# A nanobody against a putative endonuclease from Bacteroidota

The surface that this nanobody covered on its target, a putative endonuclease from Bacteroidota, was a stretch of β-strand together with parts of neighbouring helices. It offered a mixture of exposed backbone, aliphatic side chains and charged groups. All structures here were computed, and every binding outcome was a prediction from a modelled interface, with nothing measured.

Target sequence: MYFAYILFSPERNKYYIGSCQDIEDRIRKHNTNHNGFTGKTGDWVLKWKEQHLDKASALKREKQIKNWKSRIMIEKLIRA

Starting nanobody: DVQLVESGGGLVNPGGSLRLSCAASGRTVSTYATGWFRQAPGKEREFVVAIFRSGATTDAVSLEGRFTISRDNAKNTVYLQINSLRPEDTAVYYCASLSRGRGAWIEYPEYYDYWGQGTLVTVSS

The predicted pose of the binder on its target:
């Protein structure tokens, strides 16, 4: 089972969009660590997730959301 | 033994305001995050607003900022202020306590380990 997801960091005032298989492990890594641009703070909050049967579908959804390049559209999706 | 007791629910007119309280014991609201959720008849429990141990807050985007959370550490109590009440806000409102280390999941009810009994808010239609 795969997920597309959106995180928000209040400190950075920024959304992050991703996809993964193990969402709990992935979010833990976003909040603990230091090797990626999301890893410096412990304040990422899961705002939205969507379950997908396969990796390709989750990745396609991630790319779709990233391509909006629009905070308004991201917030509209989270509200739905 | 952790206990959470909600109060302040009742019948209100549309457009009105209401303040709910969540009195906690067994955990301090200054060191454990507290969330408010609600459940309308026939629907799943949904996230409303929460306050982190730091005092920062997060709310459900769908509720358009009409719900505000605050806390009084001396009274070990968390408050929910509901403004511009609408008939669709009719629900049982629950407060809940989140174990440390789960802050990323603060909007997800399955990550909360203690719950109050709920208080009913009815908005006349």

Residues are numbered sequentially along each chain, without an antibody numbering scheme. In the starting model, the binder's CDR3 lay against target strand residues V45 to K49, and its W105 reached across target L46 and the helical residues E24 and I27. CDR2 met the same strand through F52 and T58, while framework residues V61 and S62 rested on the target helix bearing I78 and R79. Each step made a substitution in the best design so far.

## CDR3 and CDR2 along the target strand

The first step was A104M, in CDR3, where the alanine's backbone formed a hydrogen bond with the backbone of target L46. With methionine adopted, the target was predicted to be held far more weakly. The variant could not be placed on the target with confidence, so there were no new contacts to interpret. Backbone pairing brings two chains very close, and a long side chain may have had no room there.

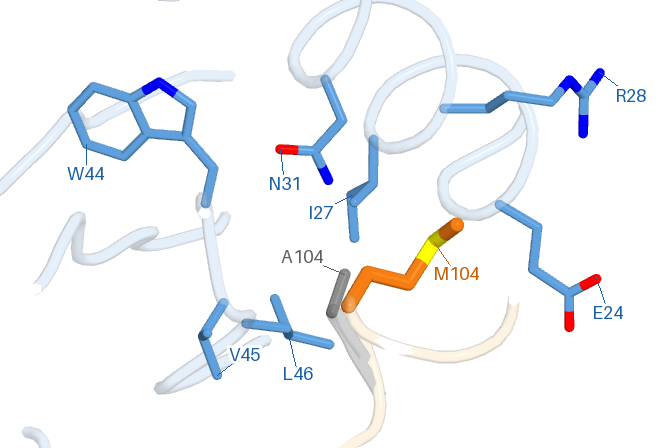
Binder substitution A104M, with the old side chain in gray, the new one in orange and target residues including I27, N31 and L46 in blue. The close-ups each come from a single predicted structure, whose polar contacts are dashed; the discussion ignores those that don't recur across predictions.

Next came F52E, replacing a CDR2 phenylalanine that leaned on target V45. Scoring it suggested much poorer binding, and the starting design stood. Again no reliable pose emerged. A carboxylate is costly to strip of water, and a valine offers nothing in return, so the charge was a plausible cause.

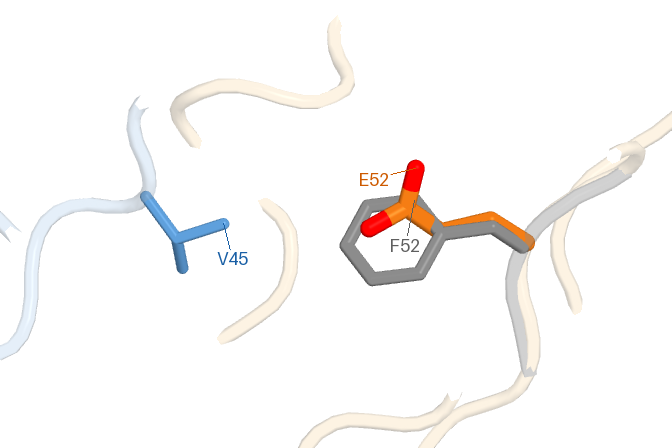
F52E beside target V45, with the variant laid onto the earlier design's pose.

A104D put a short, acidic side chain on the residue whose backbone paired with target L46. This variant was expected to lose a great deal of affinity, and it was dropped. Its binding mode was uncertain, but aspartate would have brought both extra volume and a charge to a close approach between the chains, and either could have disturbed the pairing.

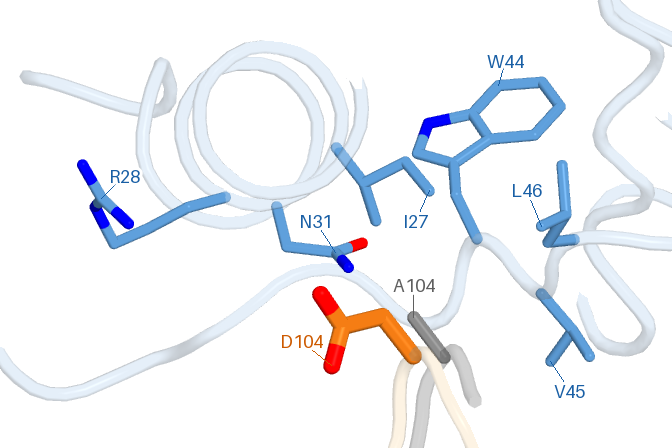
A104D among target I27, R28, N31 and W44 to L46.

## CDR3 from the target loop to K49

G103H added a side chain to a CDR3 glycine that only grazed target V45. With this substitution in place, the prediction was a tighter hold on the target, and G103H was carried forward. The histidine packed against target N31 and D43 and formed hydrogen bonds to N31 and the backbone of G42. An imidazole is both flat and polar, which probably suited this hydrophilic spot where helix and loop met.

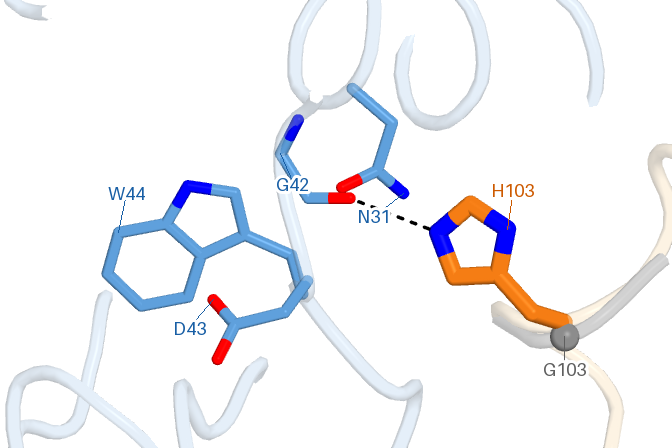
G103H with target N31, G42, D43 and W44.

Further along CDR3, Y108S removed a ring that lay on target L46 and K49. The calculation suggested poorer binding than for the G103H design, so tyrosine stayed. Serine made no lasting contact, and binder W105 also lost its packing on target I23 and L46. The ring seemed to do double duty, covering the leucine and the aliphatic stem of the lysine while helping to seat the rest of the loop.

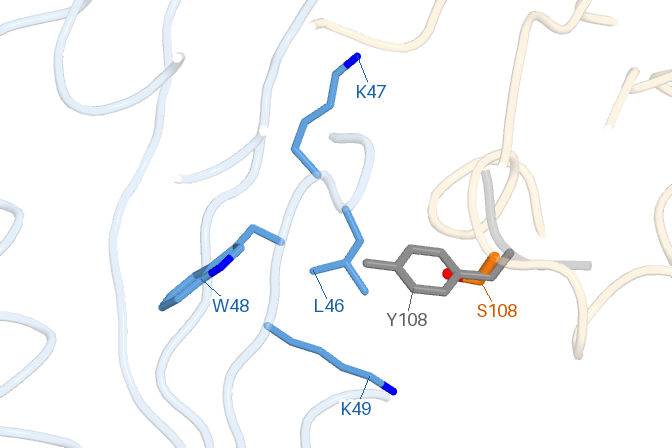
Y108S over target strand residues L46 to K49.

H103V exchanged the new histidine, with its contacts to target N31, G42 and D43, for a small branched hydrophobe. The variant was predicted to lose affinity and was set aside. Valine merely brushed target N31, G42 and V45. Elsewhere, binder F52 gained packing on target P10 and binder I106 on V45, while binder Y108 lost K49. Those gains apparently did not make up for a side chain that could neither reach as far nor form hydrogen bonds.

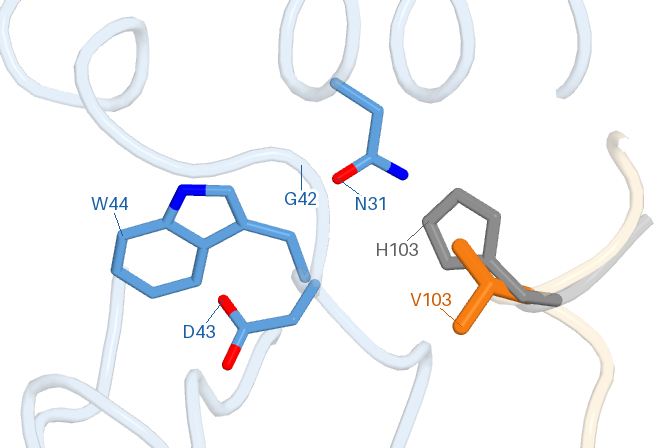
H103V near target N31 and loop residues G42 to W44.

A104L tried leucine in place of the alanine paired with target L46, now with H103 next door. Had it been adopted, the expected hold on the target would have been far weaker. Modelling gave no trustworthy complex. Since leucine is uncharged, like methionine, bulk was the simplest explanation shared by the substitutions tried here so far.

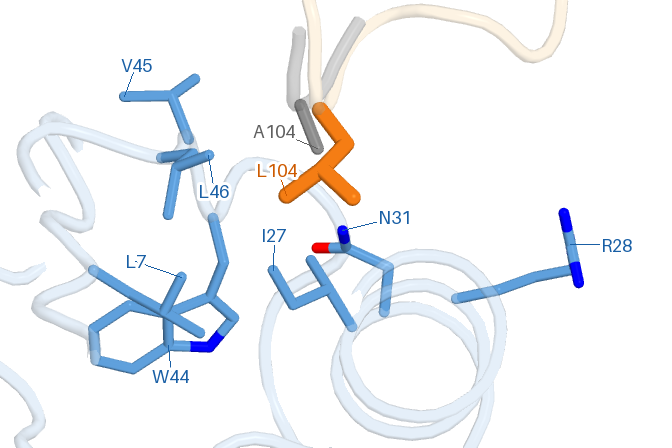
A104L with target residues including L7, I27, N31 and L46.

## Around target K47 and E24

In CDR2, T58M replaced a threonine that was hydrogen-bonded to target K47. Scoring suggested better binding, and M58 joined H103 in the best design so far. The hydrogen bond was gone, but methionine lay against target P10, V45 and K47. A surface hydrogen bond competes with water and is often worth little, so covering proline, valine and the lysine stem with a flexible nonpolar chain was probably a profitable trade.

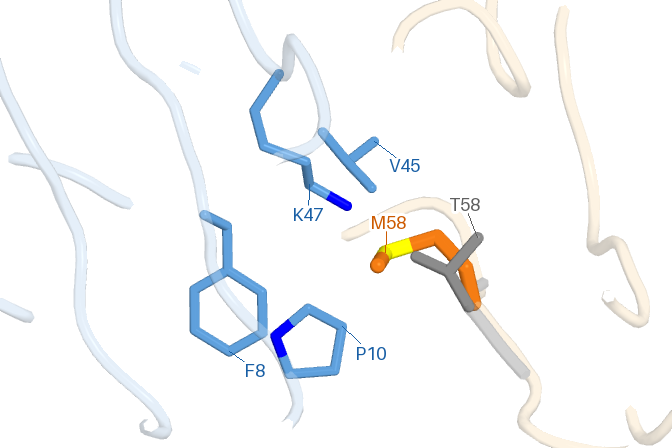
T58M with target F8, P10, V45 and K47.

Y111D altered the CDR3 tyrosine that both packed against target E24 and formed a hydrogen bond to it. The computed affinity fell sharply, and tyrosine was retained. No dependable pose was found. On chemical grounds, aspartate would have removed a hydrogen-bond donor and a packing surface while setting a negative charge near the glutamate.

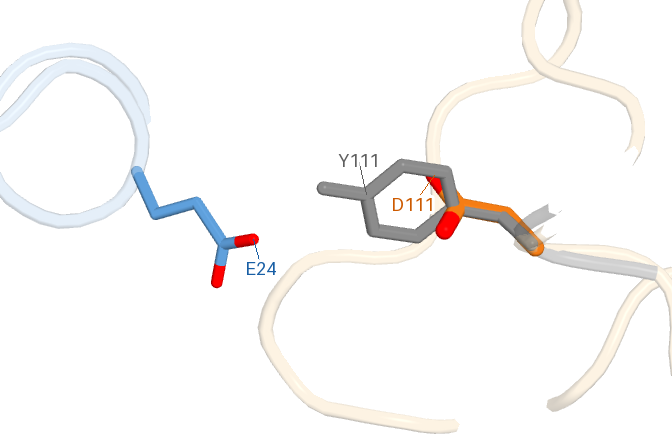
Y111D and target E24, with the variant superimposed on the earlier design's pose.

## The aromatic residues over target L46 and V45

Y108W enlarged the ring at binder position 108, where the tyrosine in the best design so far rested on target L46 alone. With tryptophan there, the target was predicted to be held more tightly, and W108 was kept alongside M58 and H103. The indole spread over target L46, W48 and K49, and the residue formed a hydrogen bond to the L46 backbone. The likely advantage was having a broad face and an NH donor in the same rigid group.

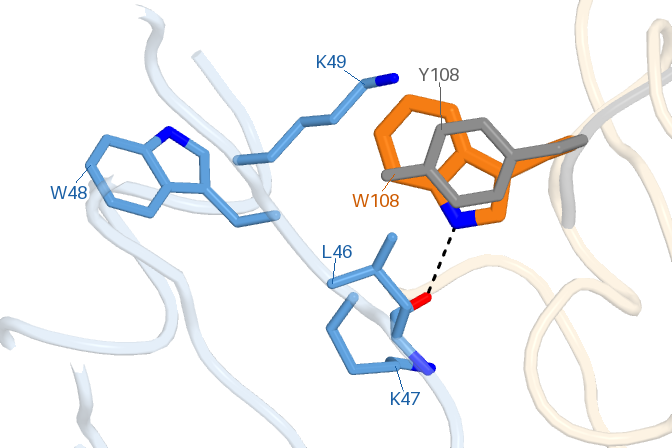
Y108W against target L46, K47, W48 and K49.

F52L swapped the CDR2 ring on target V45 for a smaller nonpolar side chain. The calculation pointed to essentially unchanged binding, and phenylalanine remained. Leucine had no persistent contact with the target, so the packing on V45 seemed to be worth little. That supported reading the F52E result as a penalty for the charge more than for the missing ring.

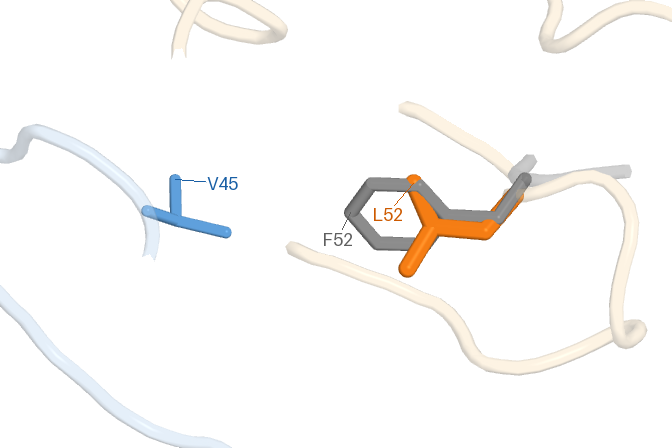
F52L next to target V45.

## CDR3 beside target N31

A104V added a pair of methyl groups to the alanine that bonded through its backbone to target L46. The variant was predicted to lose much of its affinity and was not kept. Its model preserved the backbone bond and even gained packing, from the valine onto target I27, V45 and L46 and from binder I106 onto V45. These contacts did not explain the loss, although they may have reflected crowding in a confined space.

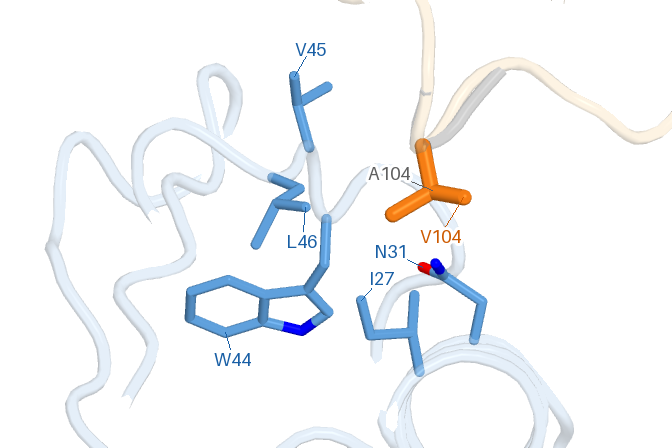
A104V amid target I27, N31, W44, V45 and L46.

H103Y put a longer aromatic in place of the histidine, which at this stage packed on target N31 and D43 and bonded to the G42 backbone. Adopting it was expected to loosen the hold on the target greatly, so histidine stayed. Tyrosine lay on target G42 and D43 and formed hydrogen bonds to their backbones, but no longer touched N31. Bridging helix and loop may have been what mattered, as valine had also largely lost N31, though this hardly accounted for the size of the drop.

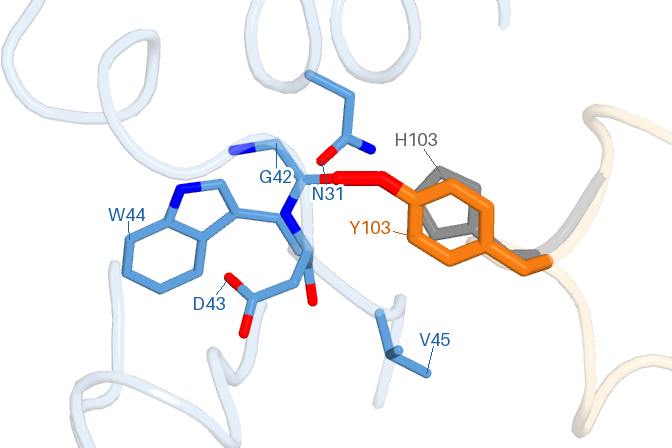
H103Y with target N31 and G42 to V45.

## CDR3 over target L46 to K49

E107D shortened the CDR3 glutamate that ran alongside target K47 and formed a salt bridge with it. Scoring indicated far poorer binding, and the substitution was rejected. Aspartate kept the salt bridge but lost the packing. The extra methylene of glutamate probably let it lie against the lysine and pair charges without pulling on the loop.

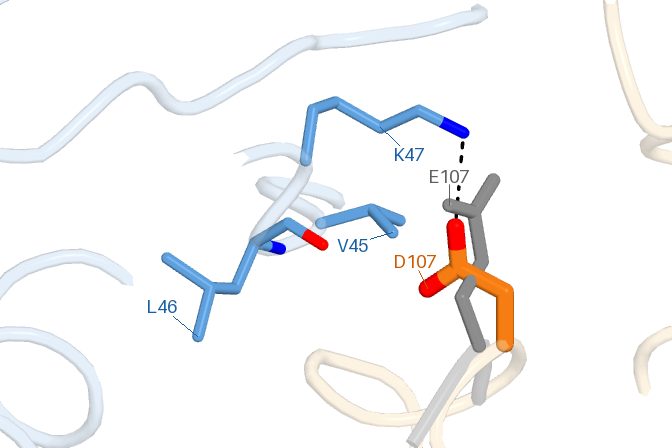
E107D beside target V45, L46 and K47.

W108F trimmed the indole that covered target L46, W48 and K49 and bonded to the L46 backbone. The variant showed a large loss of predicted affinity, leaving tryptophan in place. Phenylalanine still touched L46 and K49, but had neither the hydrogen bond nor the contact with W48. Both losses probably mattered, and this step could not separate them.

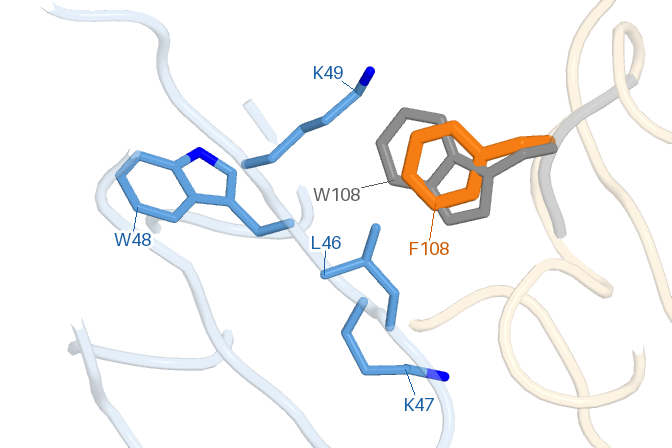
W108F along target L46 to K49.

## Between the target strand and the helix at I27

A104T brought a hydroxyl and a methyl to the alanine paired with target L46. With threonine, the modelled hold on the target was weaker, and alanine was kept. The backbone bond survived, and threonine packed on target I27 and formed hydrogen bonds to N31 and the W44 backbone. Binder V61 also picked up target E75. Threonine is close to valine in shape yet cost less, perhaps because its polar contacts repaid part of the price of its bulk.

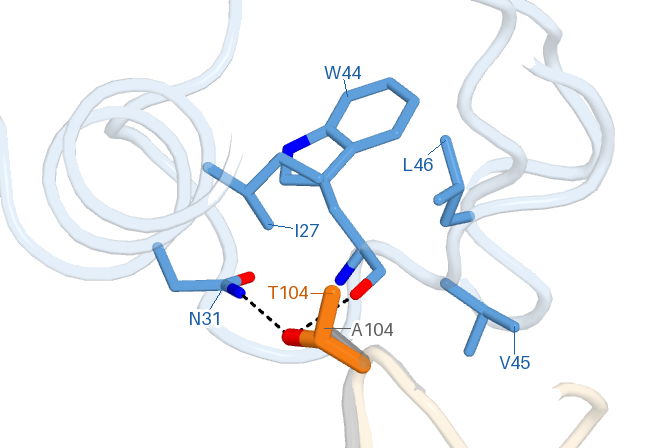
A104T with target I27, N31 and W44 to L46.

A104Y placed an aromatic ring on that same alanine, whose contact was still the backbone bond to target L46. The variant was computed to lose affinity heavily and was discarded. The bond persisted, and the ring lay against target helix residues I27, R28 and N31. Nothing in those contacts was obviously harmful, but strain from accommodating the ring would fit the finding that every larger residue tried here fared worse than alanine.

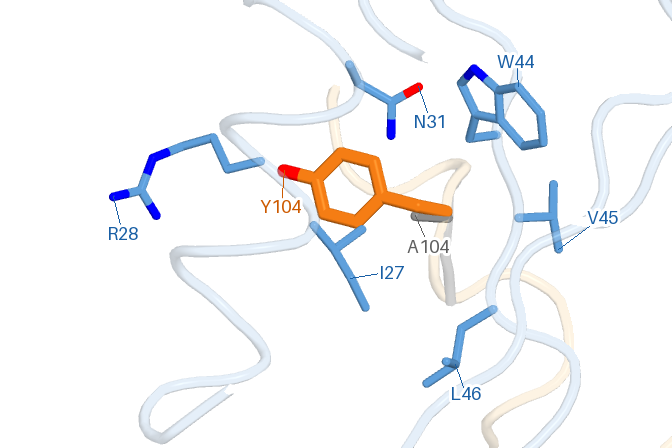
A104Y with target residues including I27, R28, N31 and L46.

## The whole interface

The best design overall was T58M+G103H+Y108W. It was predicted to bind far better than the starting nanobody, and its interface was modelled with confidence.

Final nanobody: DVQLVESGGGLVNPGGSLRLSCAASGRTVSTYATGWFRQAPGKEREFVVAIFRSGATMDAVSLEGRFTISRDNAKNTVYLQINSLRPEDTAVYYCASLSRGRHAWIEWPEYYDYWGQGTLVTVSS

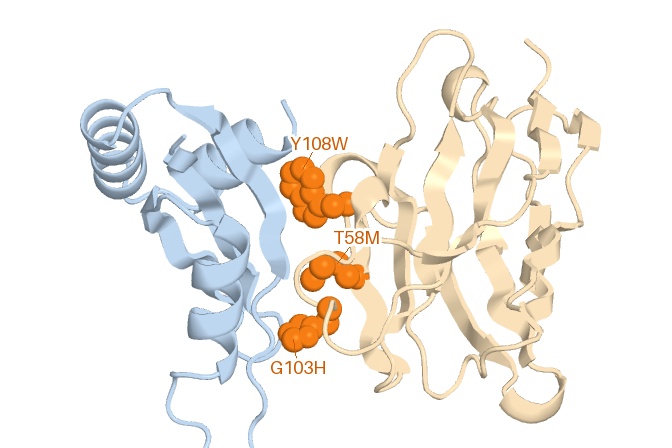
The final complex, with the target in pale blue, the binder in pale orange and the side chains of T58M+G103H+Y108W as orange spheres.

The predictions favored a binder whose CDR3 paired backbone to backbone with target L46 through a small residue, alanine, at 104. Around it they preferred histidine at 103 to span target N31 and the G42 to D43 loop, glutamate at 107 to lie along K47, tryptophan at 108 to cover the strand and bond to its backbone, and tyrosine at 111 to meet E24. In CDR2 they favored a flexible hydrophobe, methionine, at 58, which in the final model rested on target F8, P10 and V45, while position 52 accepted either phenylalanine or leucine. Binder W105 and V61 also packed against the target, but were never varied.

The predictions argued against added bulk at 104, acidic residues at 52 or 111, a shorter acid at 107, smaller side chains at 108, and valine or tyrosine at 103. Extra contacts alone did not ensure better predicted binding: the gains came where a side chain appeared to have room and matched the chemistry of the surface it reached.